# Designing a minibinder for a bacterial DUF1425 domain-containing protein

Target sequence: MKSVTVAFFALLLIFGCADKMSVKVVDNSIEGDIKVLSVNERIQEGGDLKEIQLHGENQTDAYIKLRYRVEWKDKDGFSVESLQSSWRELPVYKNADFNIRLIAPSPKAVKYMIFINK

Starting binder: SAAAALGSSAELERLYEEAREFLKEDHGIDLSKYPEISKGEAILYAQIFEEEEEQEEEQYYRAKEEGKEISEEEEEEFEERLAARERRRARRQ

A model of the two together, with the target as the first chain:
Amino acid sequence: MKSVTVAFFALLLIFGCADKMSVKVVDNSIEGDIKVLSVNERIQEGGDLKEIQLHGENQTDAYIKLRYRVEWKDKDGFSVESLQSSWRELPVYKNADFNIRLIAPSPKAVKYMIFINK
Amino acid sequence: SAAAALGSSAELERLYEEAREFLKEDHGIDLSKYPEISKGEAILYAQIFEEEEEQEEEQYYRAKEEGKEISEEEEEEFEERLAARERRRARRQ
């Protein structure tokens, strides 16, 4: 069951929402296969939407069709739906690095969790 | 958004329709289910997902150039995705 590791990590990292770094969650099923190298965020130029770029790397000699999604939340912890809230597939070839770019669905979406599994 | 600053409303409409078709045909996203998303945001999402397509293509060809083994199944899947993408790209101006 993948949810135990995910929930534990997500709960401990909520404090990062006040900074530039926010919570990310990597499913136990891909732990060790994918390394998250950085998560950077900014307010999109000329706008008021948060943008996030996750940079990662496939640590294995195997092709991985990884899956990702994001949960956006407002300041009170209520979910804010986005196009990227459903699981999306991202093929990543052996030893390749990859980027995932996420855009807040509205200015009220200020907290987030990124989920990655396979 | 940067997409919303692109000029006349006619050009915004054209870019939006291209984004809507791309998101639906290539990524299974029906924008009618997300009425709160602005046309500029839809165009931005389409850009993001097209960047993902290009990222995969770069990875694939780099792996081939470096002599890395890619299975027949992976090659077939990639070639199907690429063919569909190239047909779409050929339709766009």

All structures and outcomes here are computed predictions, untested by experiment.

## 1. E69S

Q: Is the target predicted to be bound less tightly after E69S?

A: No, about equally tightly. Glu69, in a binder loop, hydrogen-bonds to target Lys94 through its backbone, and serine also bonds to that lysine. The negative charge seems dispensable, and the starting design remains the running best.

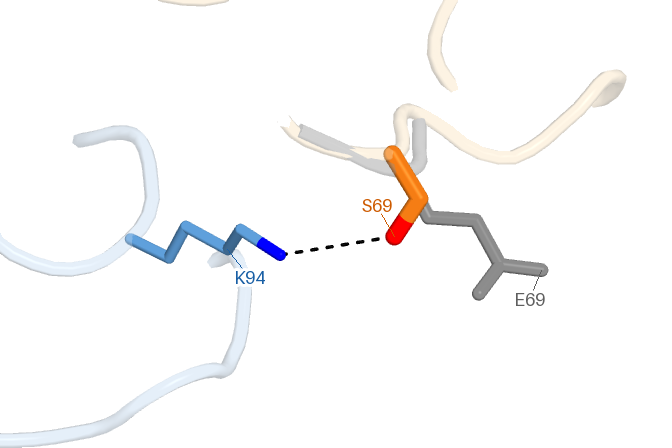
E69S beside target Lys94, with the old side chain gray, the new one orange and target residues blue. The close-ups each come from a single predicted structure, whose polar contacts are dashed; some don't hold up in repeat predictions, and the text doesn't count them.

## 2. E51T

Q: Say we engineer E51T into the binder. Gain, loss, or no real change in predicted binding?

A: Loss. Glu51, on the binder's second helix, forms a salt bridge with target Arg101. Threonine makes no lasting contact, probably because it is short and uncharged. Glu51 stays.

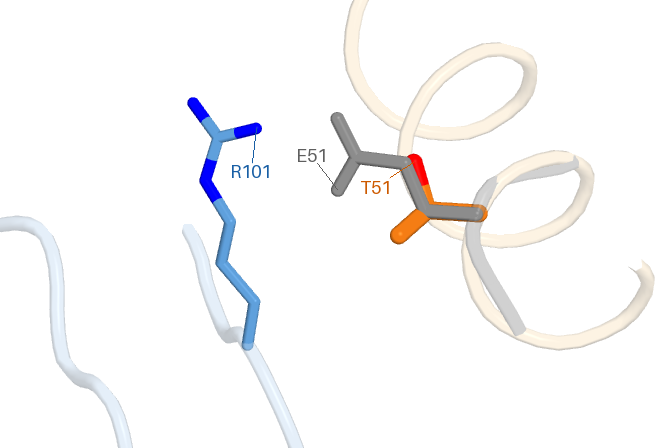
E51T with target Arg101.

## 3. K68Y

Q: Is the K68Y variant expected to retain less affinity than the running best?

A: No, about the same. Lysine and tyrosine at this binder loop position both lie against target Lys94, so an aromatic ring seems to offer no advantage. The mutation is not kept.

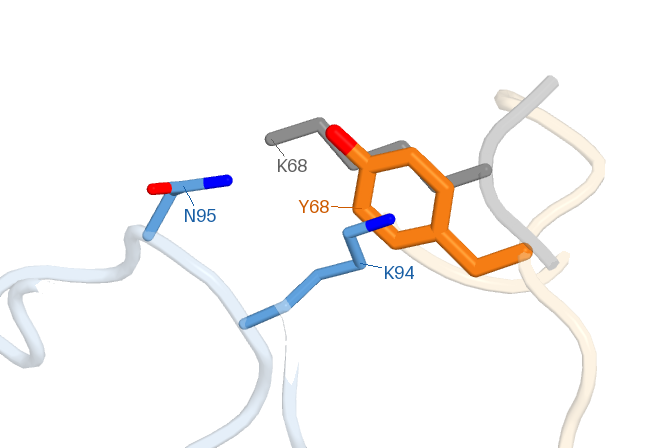
K68Y with target Lys94 and Asn95.

## 4. E77L

Q: Will the target be bound less tightly in the model after E77L?

A: Yes, less tightly. Glu77, on the binder's third helix, pairs with the positive charge of target Lys65. Leucine cannot form that salt bridge and finds no steady partner, which likely explains the loss. Glu77 stays.

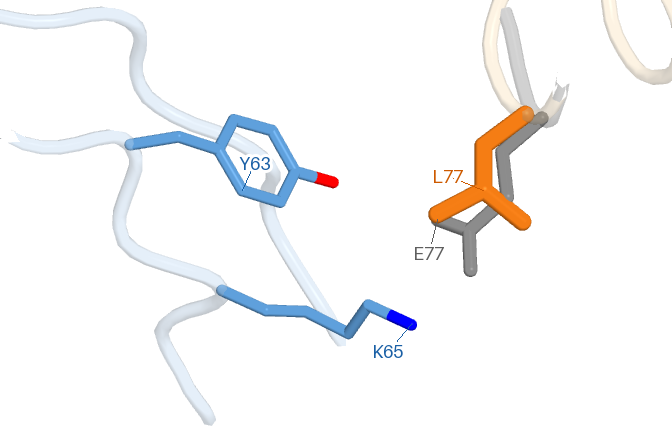
E77L with target Tyr63 and Lys65.

## 5. Q59V

Q: Suppose the binder carries Q59V. Does predicted binding rise, fall or hold?

A: It falls. Gln59, on the second helix, hydrogen-bonds to the target backbone at Tyr93 and Asp97 and touches Tyr93 and Ala96. Valine rests against target Tyr63, Pro91 and Tyr93, and nearby contacts rearrange. Nonpolar packing apparently cannot replace the amide's bonds, so Gln59 stays.

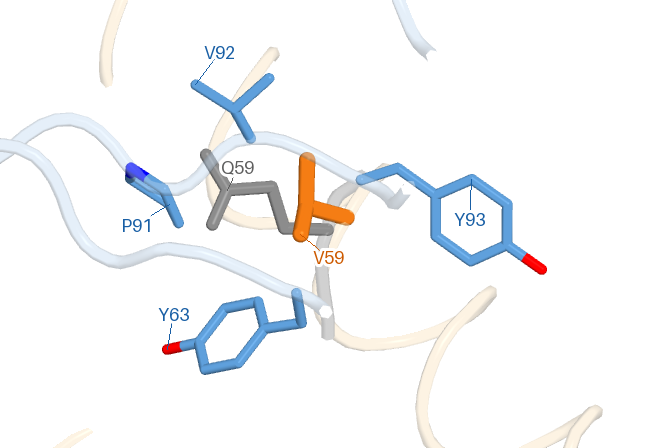
Q59V with target Tyr63, Pro91, Val92 and Tyr93, the old binder overlaid on the new pose.

## 6. E56R

Q: Does the E56R variant retain less predicted affinity than the running best?

A: Yes, far less. Both side chains at this second-helix position touch target Pro91, so the contacts do not explain the drop. A long, positive side chain may be unwelcome on a target face already bearing lysines and arginines. The variant is dropped.

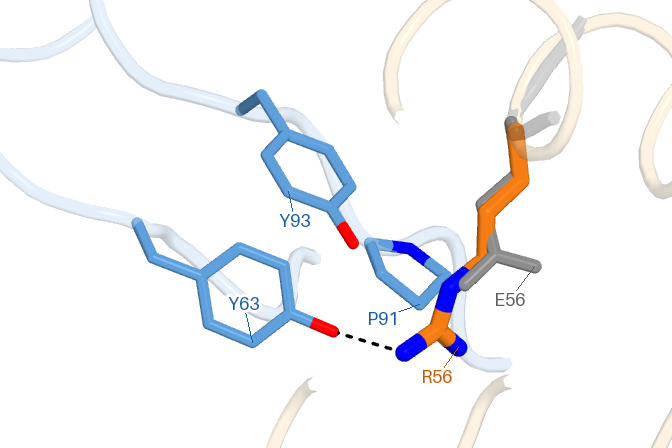
E56R with target Tyr63, Pro91 and Tyr93.

## 7. L31Y

Q: Should we expect the target to be bound less tightly after L31Y?

A: Yes, less tightly. Leu31, in a binder loop, sits against target Leu83, as does tyrosine. However, binder Phe49 loses touch with target Gln84, and binder Glu36 approaches the like-charged target Glu81. The larger ring may disturb the local fit, and Leu31 stays.

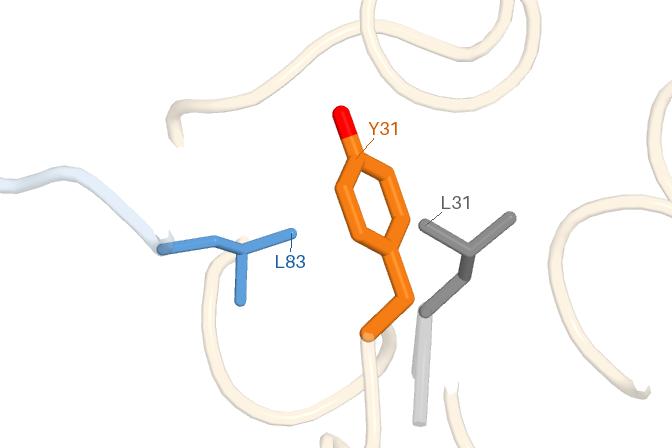
L31Y with target Leu83.

## 8. A63Q

Q: Say we introduce A63Q. Gain, loss, or no real change in modelled binding?

A: Gain. Ala63, on the binder's second helix, has no steady contact with the target. Glutamine reaches target Tyr93 and hydrogen-bonds to the backbone of Lys94. Its length and amide seem to extend the interface without disrupting other contacts. This variant becomes the running best.

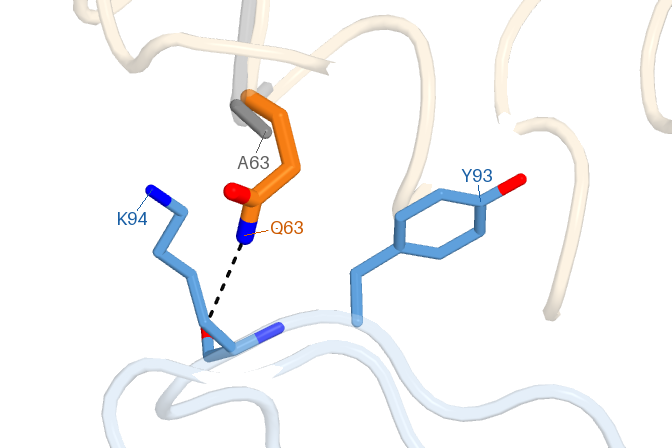
A63Q with target Tyr93 and Lys94.

## 9. E56S

Q: Is the E56S variant predicted to hold less affinity than the running best?

A: No, about the same. Where binder Glu56 leans on target Pro91, serine hydrogen-bonds to that proline's backbone. Binder Glu73 also gains a salt bridge with target Lys65. Losing the negative charge at position 56 thus seems insufficient to explain the arginine result. Glu56 stays.

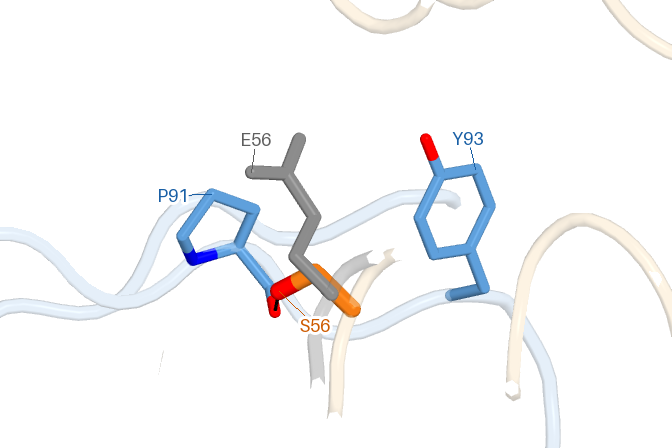
E56S with target Pro91 and Tyr93.

## 10. E52K

Q: Will the target be bound less tightly after E52K, according to the prediction?

A: Yes, far less tightly. In the running best, Glu52 on the second helix hydrogen-bonds to target Tyr68, touches Tyr68 and Leu90, and forms a salt bridge with Arg88. The lysine variant cannot be placed reliably on the target, so its contacts are unknown. Repulsion from Arg88 is a plausible cause, and Glu52 stays.

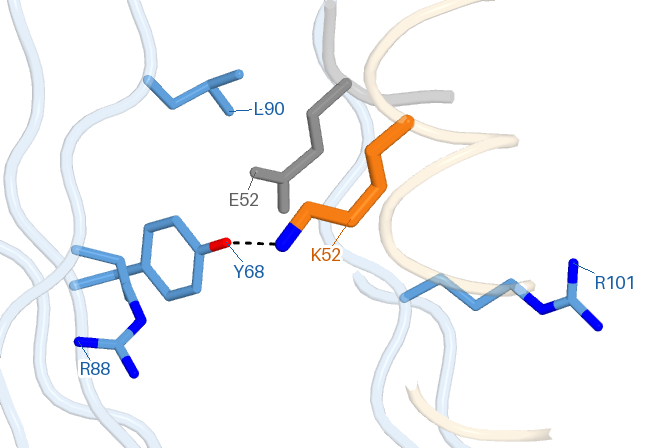
E52K with target Tyr68, Arg88, Leu90 and Arg101.

## 11. A84R

Q: Say we build A84R into the binder. Gain, loss, or no real change in computed binding?

A: No real change. Neither alanine nor arginine at this third-helix position makes lasting contact with the target, which probably makes the added charge harmless. The mutation is not kept.

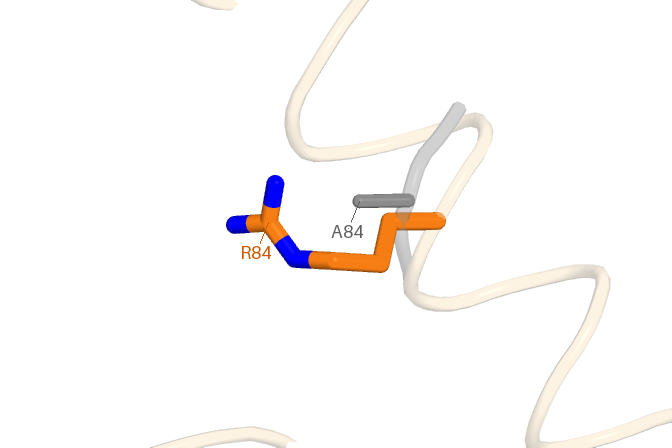
A84R, with no target residue near enough to draw.

## 12. E56D

Q: Does the E56D variant retain less modelled affinity than the running best?

A: No, about the same. The shorter acid still touches target Pro91 and adds a hydrogen bond to target Tyr93. Binder Arg81 also engages those residues, while binder His27 and Gln59 lose their bonds to target Arg88 and Tyr93, respectively. The changes may cancel out, and Glu56 stays.

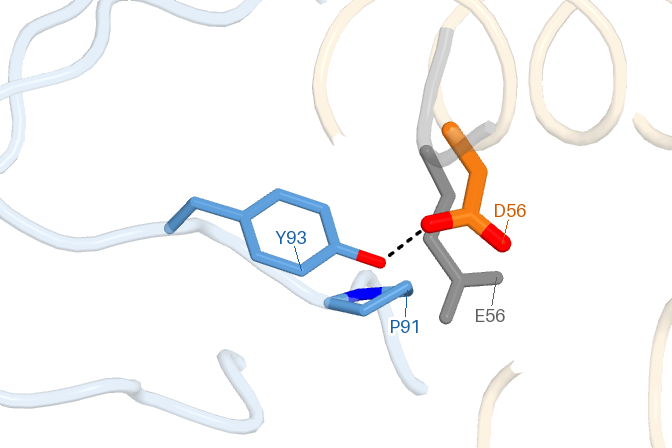
E56D with target Pro91 and Tyr93.

## 13. K68R

Q: Is the target expected to be bound less tightly after K68R?

A: No, about equally tightly. Arginine keeps the positive charge and lies against target Lys94, as lysine and tyrosine do. This binder loop position appears tolerant, and Lys68 stays.

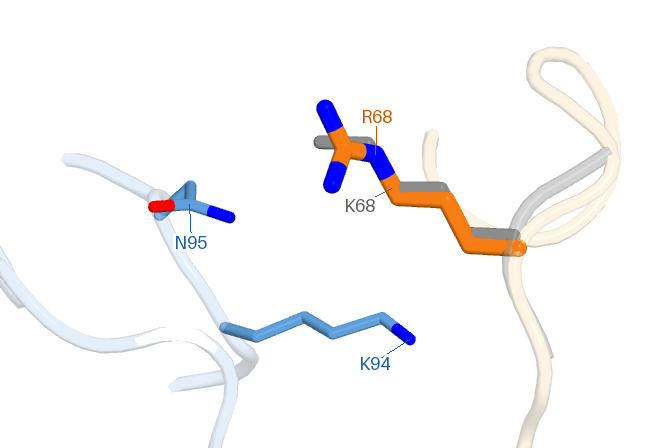
K68R with target Lys94 and Asn95.

## 14. E41V

Q: Suppose we make E41V. Does predicted binding rise, fall or hold?

A: It rises. Glu41, on the binder's second helix, rests against the nonpolar target Leu49, whereas valine meets target Pro105. Binder Phe49 gains contact with target Leu83, although binder Leu44 leaves target Ile103. A compact hydrophobic side chain probably suits this patch better than a charge. E41V joins A63Q in the running best.

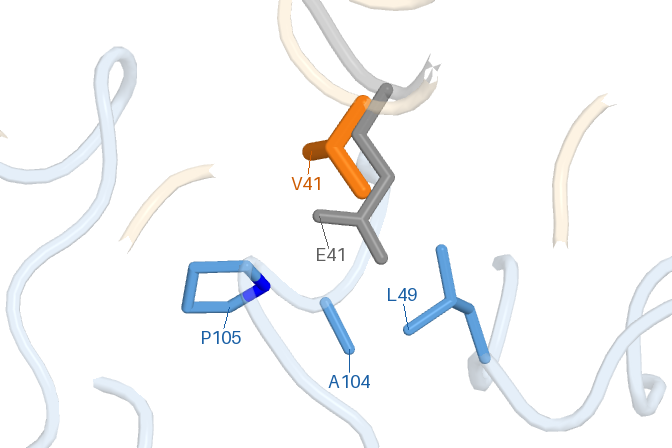
E41V with target Leu49, Ala104 and Pro105.

## 15. Y45T

Q: Is the Y45T variant expected to retain less affinity than the running best?

A: No, about the same. Tyr45, on the second helix, touches target Leu83, Gln84 and Ile103 and hydrogen-bonds to the Ile103 backbone. Threonine keeps only Leu83. Binder Ile37 and Leu44 now reach target Pro105 and Ile103, respectively, perhaps compensating, though binder Ile29 and Phe49 leave Leu83. Tyr45 stays.

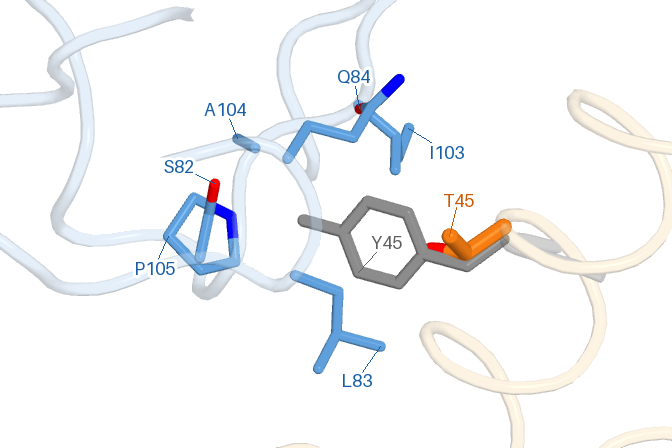
Y45T with target Ser82, Leu83, Gln84, Ile103, Ala104 and Pro105.

## 16. E52W

Q: Will the target be bound less tightly in the model after E52W?

A: Yes, far less tightly. Tryptophan lies against target Leu90 and Pro91 but gives up Glu52's hydrogen bond to target Tyr68 and salt bridge with Arg88. Together with the lysine result, this suggests that the site needs an acidic partner, which bulk cannot replace. Glu52 stays.

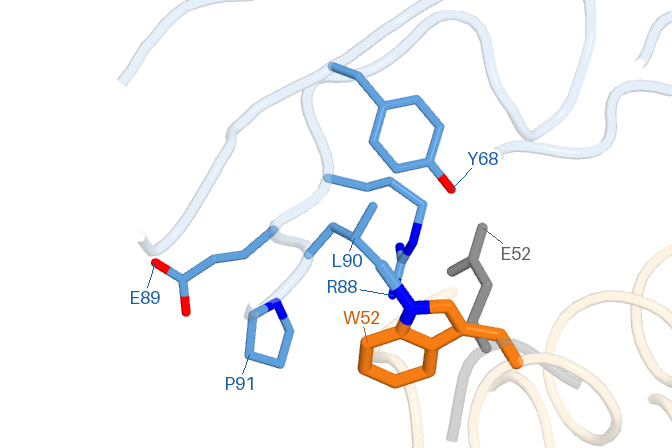
E52W with target Tyr68, Arg88, Glu89, Leu90 and Pro91.

## 17. Y34F

Q: Say we engineer Y34F into the binder. Gain, loss, or no real change in predicted binding?

A: No real change. Either ring at this binder loop position rests against target Glu81 and Leu83, so the hydroxyl appears unnecessary. The mutation is not kept.

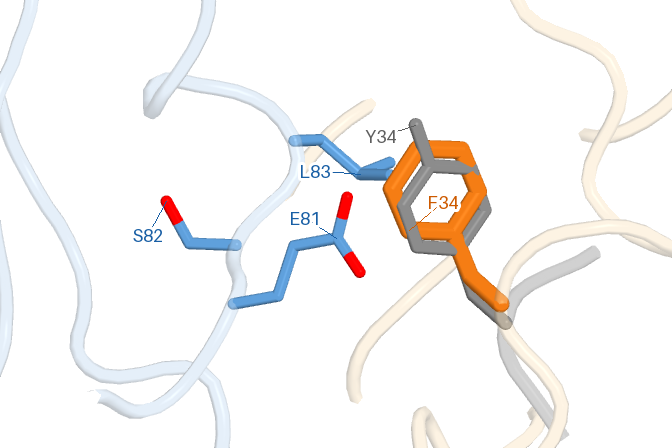
Y34F with target Glu81, Ser82 and Leu83.

## What the predictions favor

The best design overall carries E41V+A63Q. It is predicted to bind far better than the starting design, and its interface is modelled with confidence.

Final binder: SAAAALGSSAELERLYEEAREFLKEDHGIDLSKYPEISKGVAILYAQIFEEEEEQEEEQYYRQKEEGKEISEEEEEEFEERLAARERRRARRQ

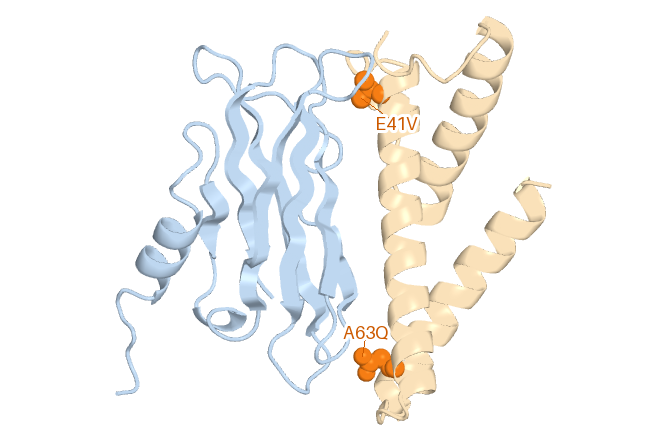
The final complex, with the target pale blue, the binder pale orange and the side chains changed from the start as orange spheres.

The binder's second helix carries most of the interface. The predictions favor acidic side chains facing the target's positive charges: above all Glu52 by target Arg88 and Tyr68, then Glu51 by Arg101 and, from the third helix, Glu77 by Lys65. They also favor glutamines at binder positions 59 and 63, whose amides can reach the target backbone at Tyr93, Lys94 and Asp97.

Nonpolar parts of the target appear to suit compact hydrophobic partners, with binder Val41 on Pro105 and binder Leu31 among the residues around Leu83. Binder positions 34, 45, 68, 69 and 84 tolerate the substitutions tried, and position 56 accepts glutamate, aspartate or serine.

The predictions argue most strongly against lysine or tryptophan at binder position 52 and arginine at 56. They also disfavor tyrosine at 31 and giving up the salt bridges at 51 and 77 or the backbone hydrogen bonds made by Gln59.